The target is a bacterial anti-sigma factor antagonist with the sequence: MTPLGDVSSMDTPTESITVTALPRVVDGLTAARLKKTFRNHIDGGRFLHIVDMLQVEMLDSTGLGALIAALRSVREVGGTVRLVAANPQILKILHLTALDKIFSIHASIEEARERFATTNVRHSA

The starting design is a 67-residue helical minibinder with the sequence: NSSSEDAEEARQLLIDAILSAIEDGDDEDDEEAVVELIREAIESAPSPEDAIEIFKEILKTFFGLDV

Folding the sequences together gives this model.
């Protein structure tokens, strides 16, 4: 498999993970930005995604809706989304809504990156 | 005990999240189907657990969680 060249730099296949950080308040404006951000990354050939929620303090229904929509967009191209969350209130929301059964949740970005290295590396076409 | 209150709060949050996600979608038939399923779950489910099963079906169907 030939890596897709980036005109500014050459990425290796093992470094194709994209990290998207969410702000402290996740609302409807965040939803629009998140959807556009994932679309841009998918168009750039990025299949492996980490959503960094470590700074999130408020997550309402609009924010959860944005996460659901992002998962759908990534799964349509055969990609994977992993969440990084450690705030007990955020983890409780994900557990009680059963979204922890849909999202793979990790305590740190480094942990999420290591999980991509073990099993869910993209398959050759 | 507060665990059933937590489940009810999570149910409301998930309902609103699903509605928000589906209203941004392109499929009006899916939107109508999901709205009717949510209405039915709210009106007829005798417990939070019964309603959650309907929501799990929506997530499976809408987001393709079947393998």
């Amino acid at each position: 498999m030939t890596p897709l060249g980036d005109v500014s730099s050459m990425d290796t296949p093992t470094e194709s993970i994209t990290v998207t950080a969410l702000p402290r308040v996740v609302d409807g404006l965040t939803a629009a930005r998140l959807k556009k951000t994932f679309r841009n990354h998918i168009d750039g050939g990025r299949f492996l995604h980490i959503v960094d929620m470590l700074q999130v303090e408020m997550l309402d229904s609009t924010g959860l809706g944005a996460l659901i929509a992002a998962l759908r967009s990534v799964r349509e191209v055969g990609g994977t989304v992993r969440l990084v969350a450690a705030n007990p209130q955020i983890l409780k929301i994900l557990h009680l809504t059963a979204l922890d059964k849909i999202f793979s949740i990790h305590a740190s970005i480094e942990e999420a990156r290591e999980r991509f290295a073990t099993t869910n590396v993209r398959h050759s076409a | 005990n507060s665990s059933s209150e937590d489940a009810e709060e999570a149910r409301q949050l998930l309902i609103d999240a699903i509605l928000s996600a589906i209203e941004d979608g392109d499929d009006e038939d899916d939107e109508e189907a999901v709205v009717e399923l949510i209405r039915e779950a709210i009106e007829s489910a005798p417990s939070p657990e019964d309603a959650i099963e309907i929501f799990k079906e929506i997530l499976k169907t809408f987001f393709g969680l079947d393998v």

The site is mostly helical. One stretch of the target presents Ser61, Leu64, Gly65, Ile68 and Leu71, and another contributes Leu96, Thr97, Leu99 and Ile102. This largely nonpolar surface is accompanied by the target's basic Lys35, Arg72, Arg75, Lys92 and Lys101, and the binder meets it mainly through its first and third helices. All structures and effects described here are computed predictions, plausible but untested by experiment.

## Round 1

Ala10His/Leu13Phe enlarges two residues of the binder's first helix. Ala10 rests on target Leu96, and Leu13 on target Asp60, Ser61 and Leu64. This variant's predicted binding is far weaker than that of the starting design, which remains the current lead. No reliable bound arrangement emerges; either ring may be too bulky for this helix face.

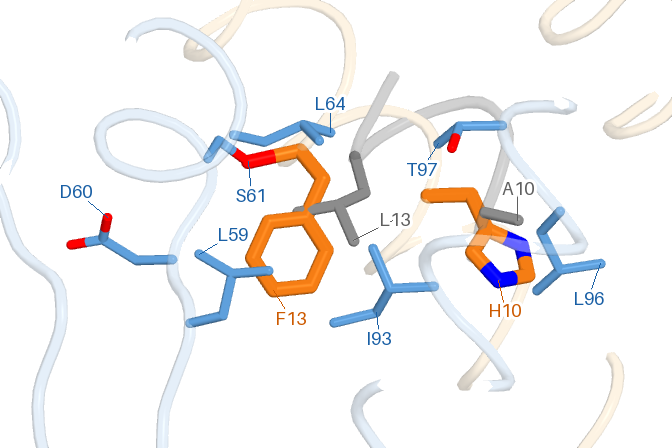
Leu13Phe and Ala10His, with old side chains in gray, new ones in orange and target residues, including Ser61, Leu64 and Leu96, in blue. Only one of the repeated predictions is pictured each time, with dashes for its possible hydrogen bonds; only those that persist from model to model count as bonds in the text.

## Round 2

In Ala10Leu/Asp24Asn/Asp66Lys, the alanine on target Leu96 changes along with Asp24, which grazes target Lys35, and Asp66, which has no steady partner. If these edits were made, binding would probably be severely compromised. The variant cannot be placed with confidence, so crowding at position 10 is only one possible cause.

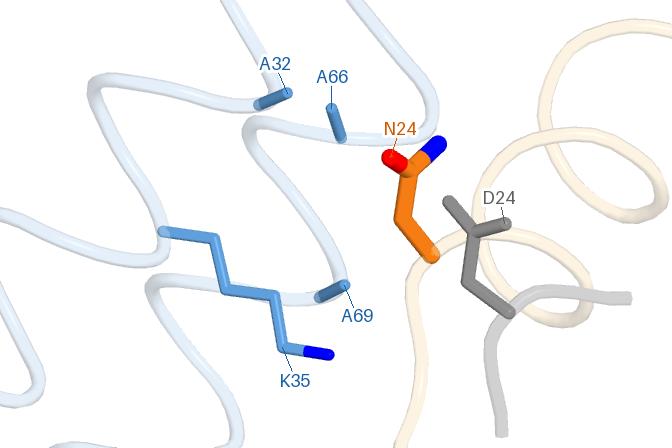
Asp24Asn with target Lys35, Ala66 and Ala69.

## Round 3

Asp16Gly/Asp66Lys removes a first-helix side chain lying against target Ser61 and reverses the charge of loop residue 66. Under these edits, predicted binding is far worse. The new contacts are uncertain. Glycine may loosen the helix, and a less acidic binder may suit the basic site poorly.

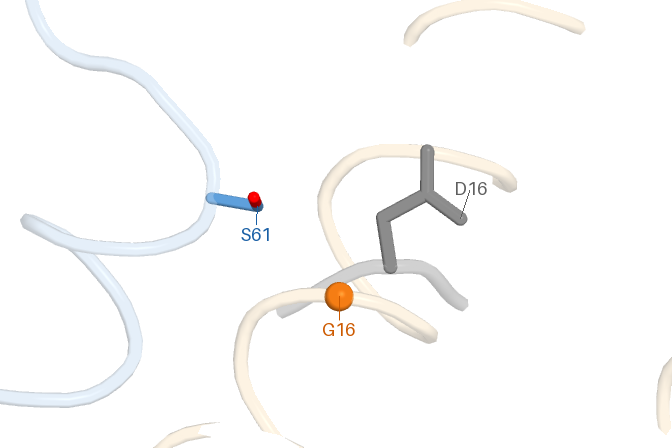
Asp16Gly with target Ser61.

## Round 4

Asp16Gly/Asp24Asn/Leu65Phe alters the aspartates near target Ser61 and Lys35, plus a loop leucine that touches target Ile102. With these edits in place, the binder is predicted to underperform the current lead. No dependable structure explains the loss, although helix flexibility and reduced negative charge are again candidates.

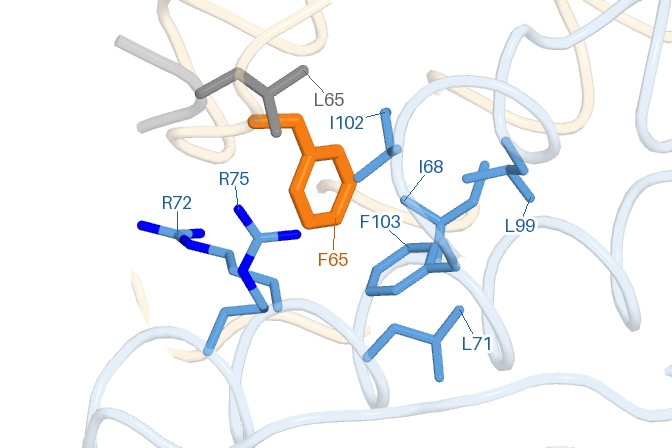
Leu65Phe with target Leu71, Arg75 and Ile102.

## Round 5

Ala10Ser/Lys56Leu/Phe63Tyr spans both contacting helices. Ala10 meets target Leu96, Lys56 lies near the like charge of target Lys101, and Phe63 leans on target Ile68 and Arg72. The combination is a large predicted loss for binding. Its geometry is unresolved, but burying new hydroxyl groups could cost more than any relief of repulsion returns.

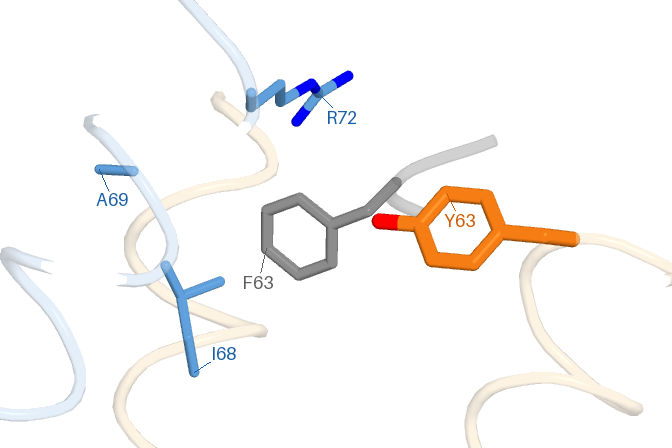
Phe63Tyr, overlaid on the earlier design's pose, with target Ile68, Ala69 and Arg72.

## Round 6

Leu13Val/Ala21Trp/Gly64Lys shortens the leucine on target Asp60, Ser61 and Leu64, enlarges the alanine facing target Gly65 and Ile68, and replaces a loop glycine skimming target Arg75. Computed binding for this variant is far weaker than for the current lead. No convincing complex forms in the model. Tryptophan plausibly cannot fit where alanine approaches a glycine, though the other edits may contribute.

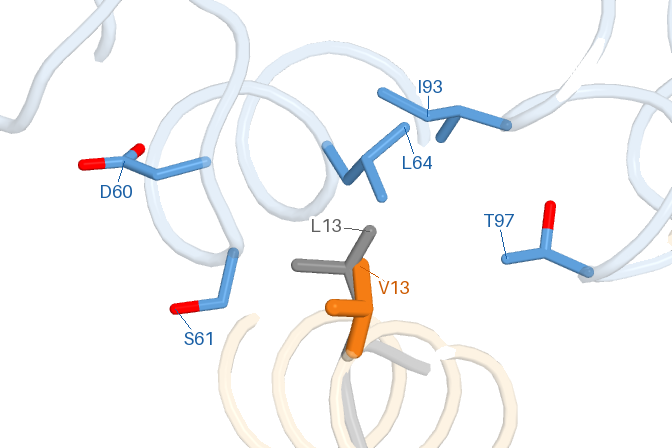
Leu13Val, overlaid on the earlier design's pose, with target Asp60, Ser61 and Leu64.

## Round 7

Leu14Met/Leu65Val exchanges the binder leucines that contact target Thr97 and Ile102, respectively. Making these edits would probably compromise binding. The binder's placement is uncertain, but since both replacements are nonpolar, shape may matter in addition to hydrophobicity.

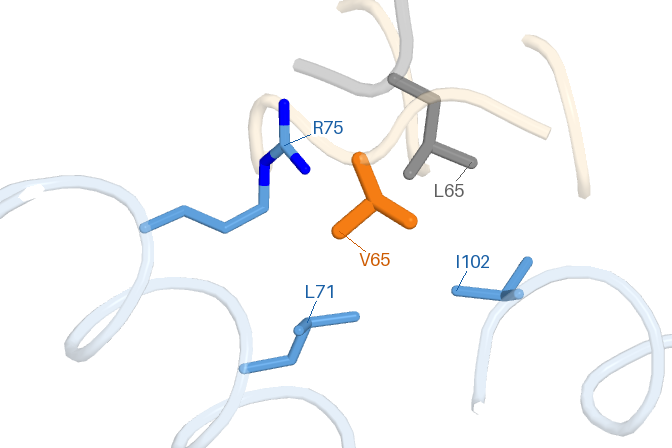
Leu65Val with target Leu71, Arg75 and Ile102.

## Round 8

Ala10Asp/Asp16Ser/Asp30Asn changes the residues on target Leu96 and Ser61, together with a second-helix aspartate that scarcely reaches target Arg72. Under these edits, modelled binding is much worse. No contacts can be trusted, but a carboxylate pressed against leucine would be costly to strip of water.

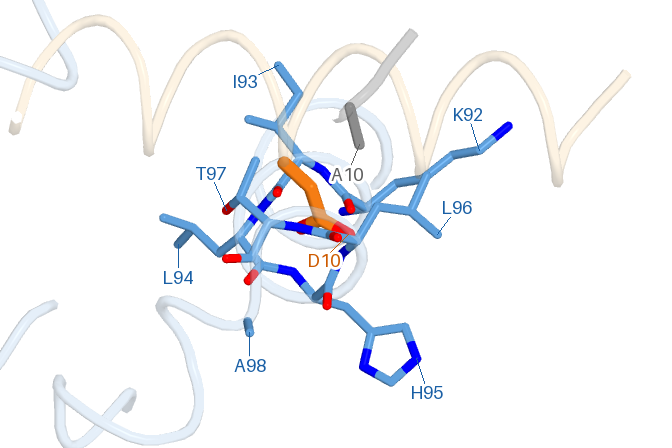
Ala10Asp, overlaid on the earlier design's pose, with target Lys92, Leu96 and Thr97.

## Round 9

Asp16Val/Phe63Tyr/Leu65Met replaces the aspartate on target Ser61, the phenylalanine on target Ile68 and Arg72, and the leucine on target Ile102. So edited, the binder is expected to fall far short of the current lead. It has no well-defined pose. Valine's poor helix propensity and tyrosine's added hydroxyl are both possible liabilities.

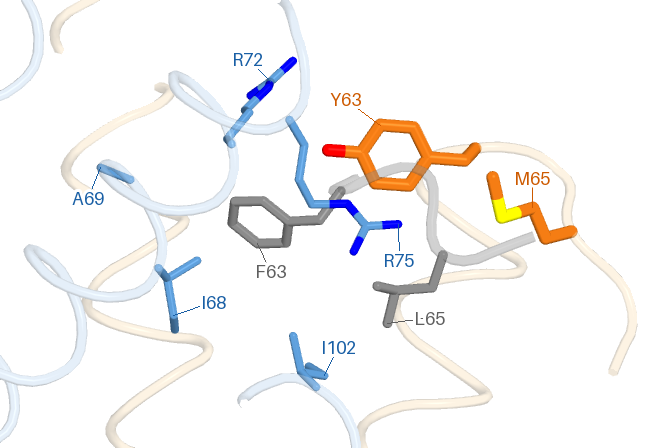
Leu65Met and Phe63Tyr, overlaid on the earlier design's pose, with target Ile68, Arg72 and Ile102.

## Round 10

Leu14Val/Phe62Tyr/Leu65Phe edits the leucines on target Thr97 and Ile102 and a third-helix phenylalanine that brushes target Arg72. The set is a large loss for predicted binding. With no credible pose the cause stays open, although valine may lack the reach needed at position 14.

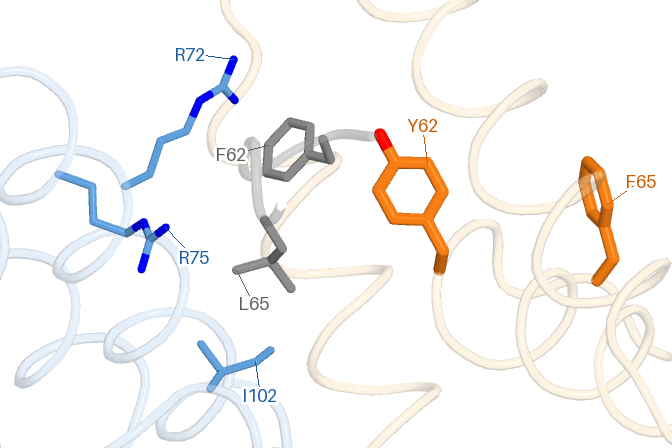
Leu65Phe and Phe62Tyr, overlaid on the earlier design's pose, with target Arg72, Arg75 and Ile102.

## Round 11

Asn1Ser/Asp16Gly changes the binder's first residue, which has no lasting contact, and the aspartate on target Ser61. This variant's predicted binding is weaker than that of the current lead. Gly16 hardly meets Ser61, and binder Leu13 and Ala17 lose target Asp60 and Ser61, respectively. Binder Leu13 gains target Thr97 and binder Phe55 gains target Leu99, apparently without compensating. The glycine is the likelier cause, since position 1 stays out of the interface.

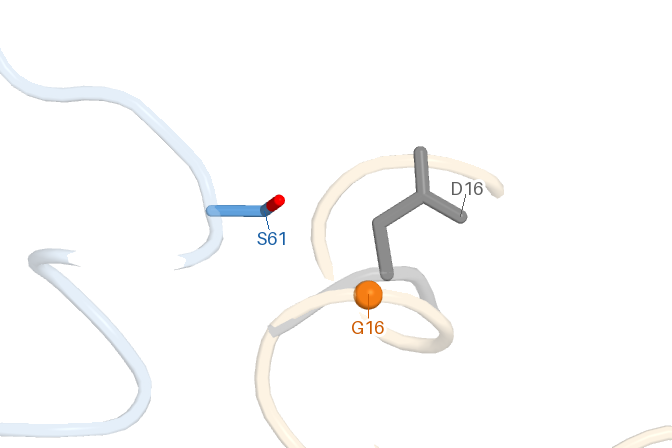
Asp16Gly beside target Ser61.

## Round 12

Asp30Glu/Phe63Ile lengthens the acid that just reaches target Arg72 and replaces the ring on target Ile68 and Arg72 with a branched aliphatic chain. If these edits were made, binding would probably be greatly improved, and the variant becomes the current lead.

Glu30 forms a salt bridge with target Arg72, while Ile63 lies against target Leu71 and Arg72. Further along the third helix, binder Ile52 gains target Thr97, and binder Lys56 gains target Lys101 and Ile102. The extra methylene probably brings the carboxylate within reach of the arginine, and losing the ring may let the helix settle closer. Their separate contributions cannot be read from this pair.

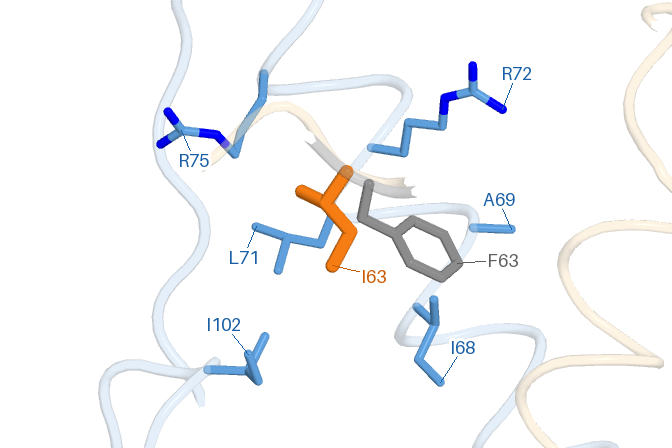
Phe63Ile with target Ile68, Leu71, Arg72 and Arg75.

## Round 13

Ala10Tyr/Leu14Tyr/Ser20Leu adds bulk along the first helix. Ala10 contacts target Leu96, Leu14 contacts target Thr97 and Leu99, and Ser20 lightly touches target Lys35, Ser61, Thr62 and Gly65. Under these edits, predicted binding is far worse. The complex is poorly defined, perhaps because the larger side chains hold the helix off the surface.

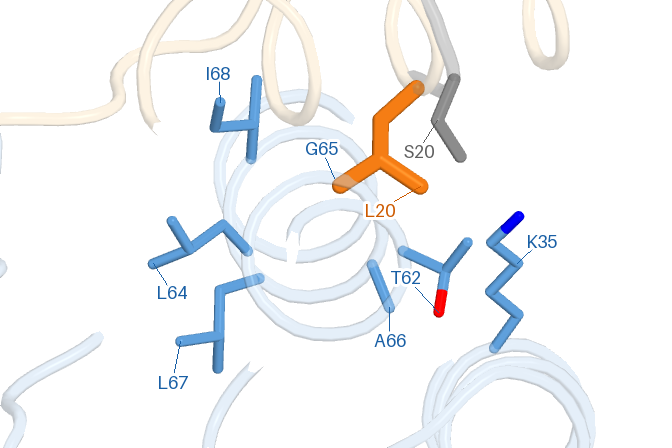
Ser20Leu, overlaid on the earlier design's pose, with target Lys35, Thr62 and Gly65.

## Round 14

Ser20Asn/Gly25Leu/Leu65Phe replaces that same serine, a first-helix glycine without a steady partner, and the loop leucine now resting on target Arg75 and Ile102. With these edits in place, the binder is predicted to outperform the current lead, and all three are carried forward.

Asn20 settles on target Gly65, Leu25 grazes target Arg72, and Phe65 keeps the leucine's partners. Binder Ile63 gains target Arg75, while binder Ala17 and Lys56 lose target Ser61 and Ala98, respectively. Asparagine may fill the space over the target glycine, and leucine may steady the helix. Phenylalanine also appeared in two unfavorable combinations, so its own value is unclear.

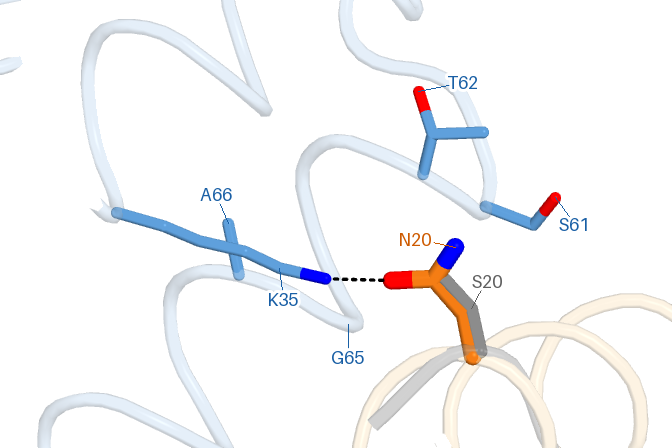
Ser20Asn with target Lys35, Ser61, Thr62 and Gly65.

## Round 15

Asp16Gly/Ile18Ala/Asp24Asn trims two residues in marginal contact with target Ser61 and Ile68 and neutralizes Asp24, which now forms a salt bridge with target Lys35. The combination is a large predicted loss for binding. No trustworthy pose results. Glycine and the loss of isoleucine's bulk may weaken the binder's own fold.

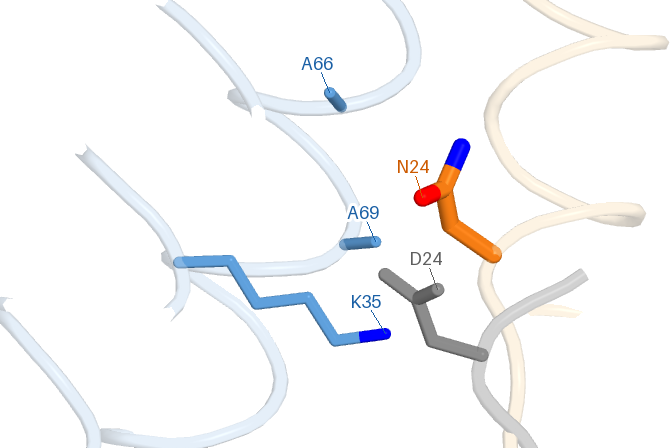
Asp24Asn with target Lys35, Ala66 and Ala69.

## Round 16

Ile52Thr/Asp66Lys puts a smaller, polar residue where isoleucine meets target Thr97 and reverses the charge of the unpartnered loop aspartate. This variant's computed binding is far weaker than that of the current lead.

Neither new residue holds a steady contact. Binder Asn20 gains a backbone hydrogen bond to target Lys35, and binder Lys56 and Ile63 pick up target Ala98 and Ile68, respectively. Lost packing at position 52 is a plausible cause, but every variant carrying Asp66Lys fares much worse, so charge may also matter.

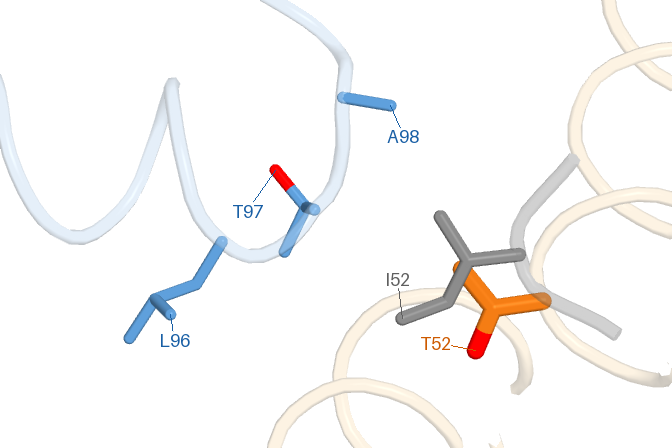
Ile52Thr with target Leu96, Thr97 and Ala98.

## Round 17

Asp24Asn/Ile63Phe removes the charge paired with target Lys35 and restores the ring where isoleucine contacts target Leu71 and Arg75. These edits would probably compromise binding severely. The model yields no secure placement, consistent with the idea that a ring at position 63 hinders seating of the third helix, although the lost charge could contribute.

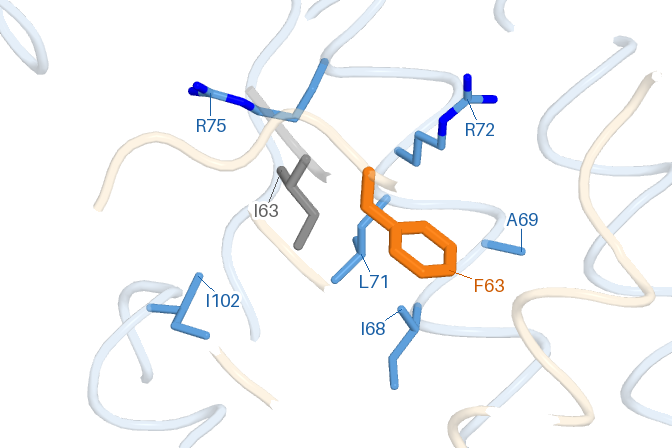
Ile63Phe with target Ile68, Leu71, Arg72 and Arg75.

## Round 18

Asn20Thr/Ala21Phe/Gly64Gln alters the asparagine on target Gly65, the alanine on target Gly65, Ile68 and Ala69, and the loop glycine near target Arg75. Under these edits, predicted binding is much worse. The new contacts are undetermined, but as with tryptophan earlier, position 21 probably lacks room for a ring.

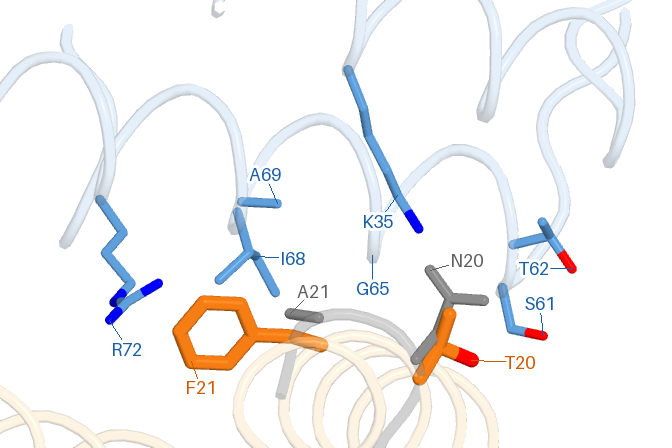
Ala21Phe and Asn20Thr with target Gly65, Ile68 and Ala69.

## Round 19

Asp6Ala/Asp24Asn neutralizes two first-helix acids, one now only brushing target Lys92 and Leu96, the other paired with target Lys35. With both edits in place, the binder is predicted to roughly match the current lead, which is retained.

Ala6 skims target Leu96, Asn24 has no stable partner, and binder Lys56 gains target Ala98. The salt bridge to Lys35 therefore seems dispensable, unless Asp6Ala offsets its loss. This points to Ile63Phe as the likelier liability in round 17.

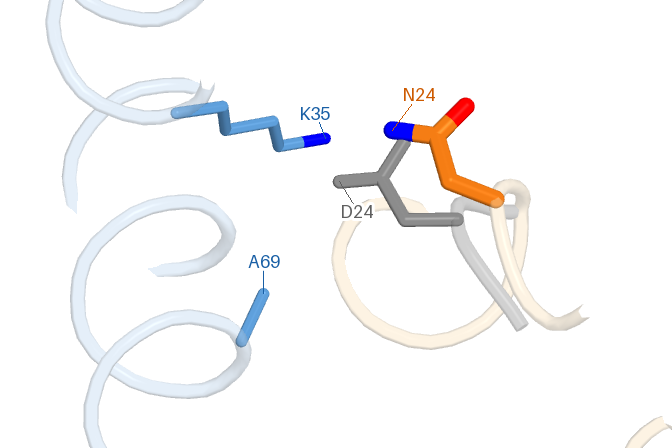
Asp24Asn with target Lys35 and Ala69.

## The resulting design

The best design carries Ser20Asn/Gly25Leu/Asp30Glu/Phe63Ile/Leu65Phe, has a confidently modelled interface, and is predicted to bind far better than the starting design. Its sequence is: NSSSEDAEEARQLLIDAILNAIEDLDDEDEEEAVVELIREAIESAPSPEDAIEIFKEILKTFIGFDV

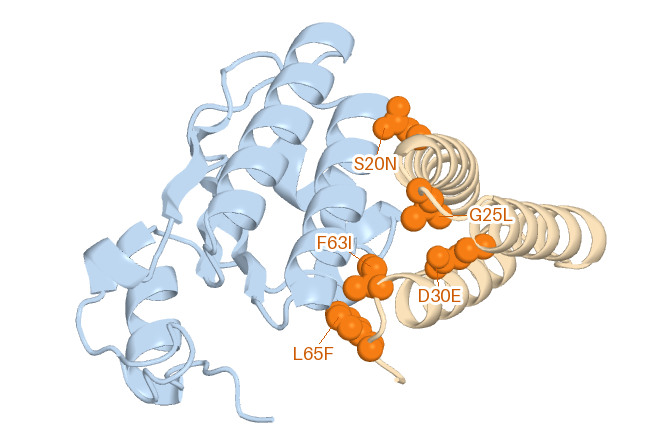
The whole final complex, with the target in pale blue, the binder in pale orange and side chains that differ from the start as orange spheres.

The predictions favor a first helix that lies close to the target, with alanine at binder positions 10, 17 and 21, facing target Leu96, Leu64 and Gly65. Binder Leu13 and Leu14 supply nonpolar packing across target Leu64, Thr97 and Leu99, and the modestly sized Asn20 also covers target Gly65.

On the third helix and following loop, they favor hydrophobic side chains: binder Ile52 on target Thr97, Leu59 and Phe62 on target Ile68, Ile63 on target Leu71 and Arg75, and Phe65 on target Arg75 and Ile102. Binder Lys56 adds packing against target Lys101 and Ile102. The largest predicted gain pairs an aliphatic residue at position 63 with a glutamate at position 30 long enough to reach target Arg72, whereas the salt bridge to target Lys35 appears optional.

The predictions disfavor replacing binder Ala10, Leu13 or Leu14, and placing rings at positions 21 or 63, glycine at 16, threonine at 52 or lysine at 66. Because these edits all came in combinations, each preference remains an inference.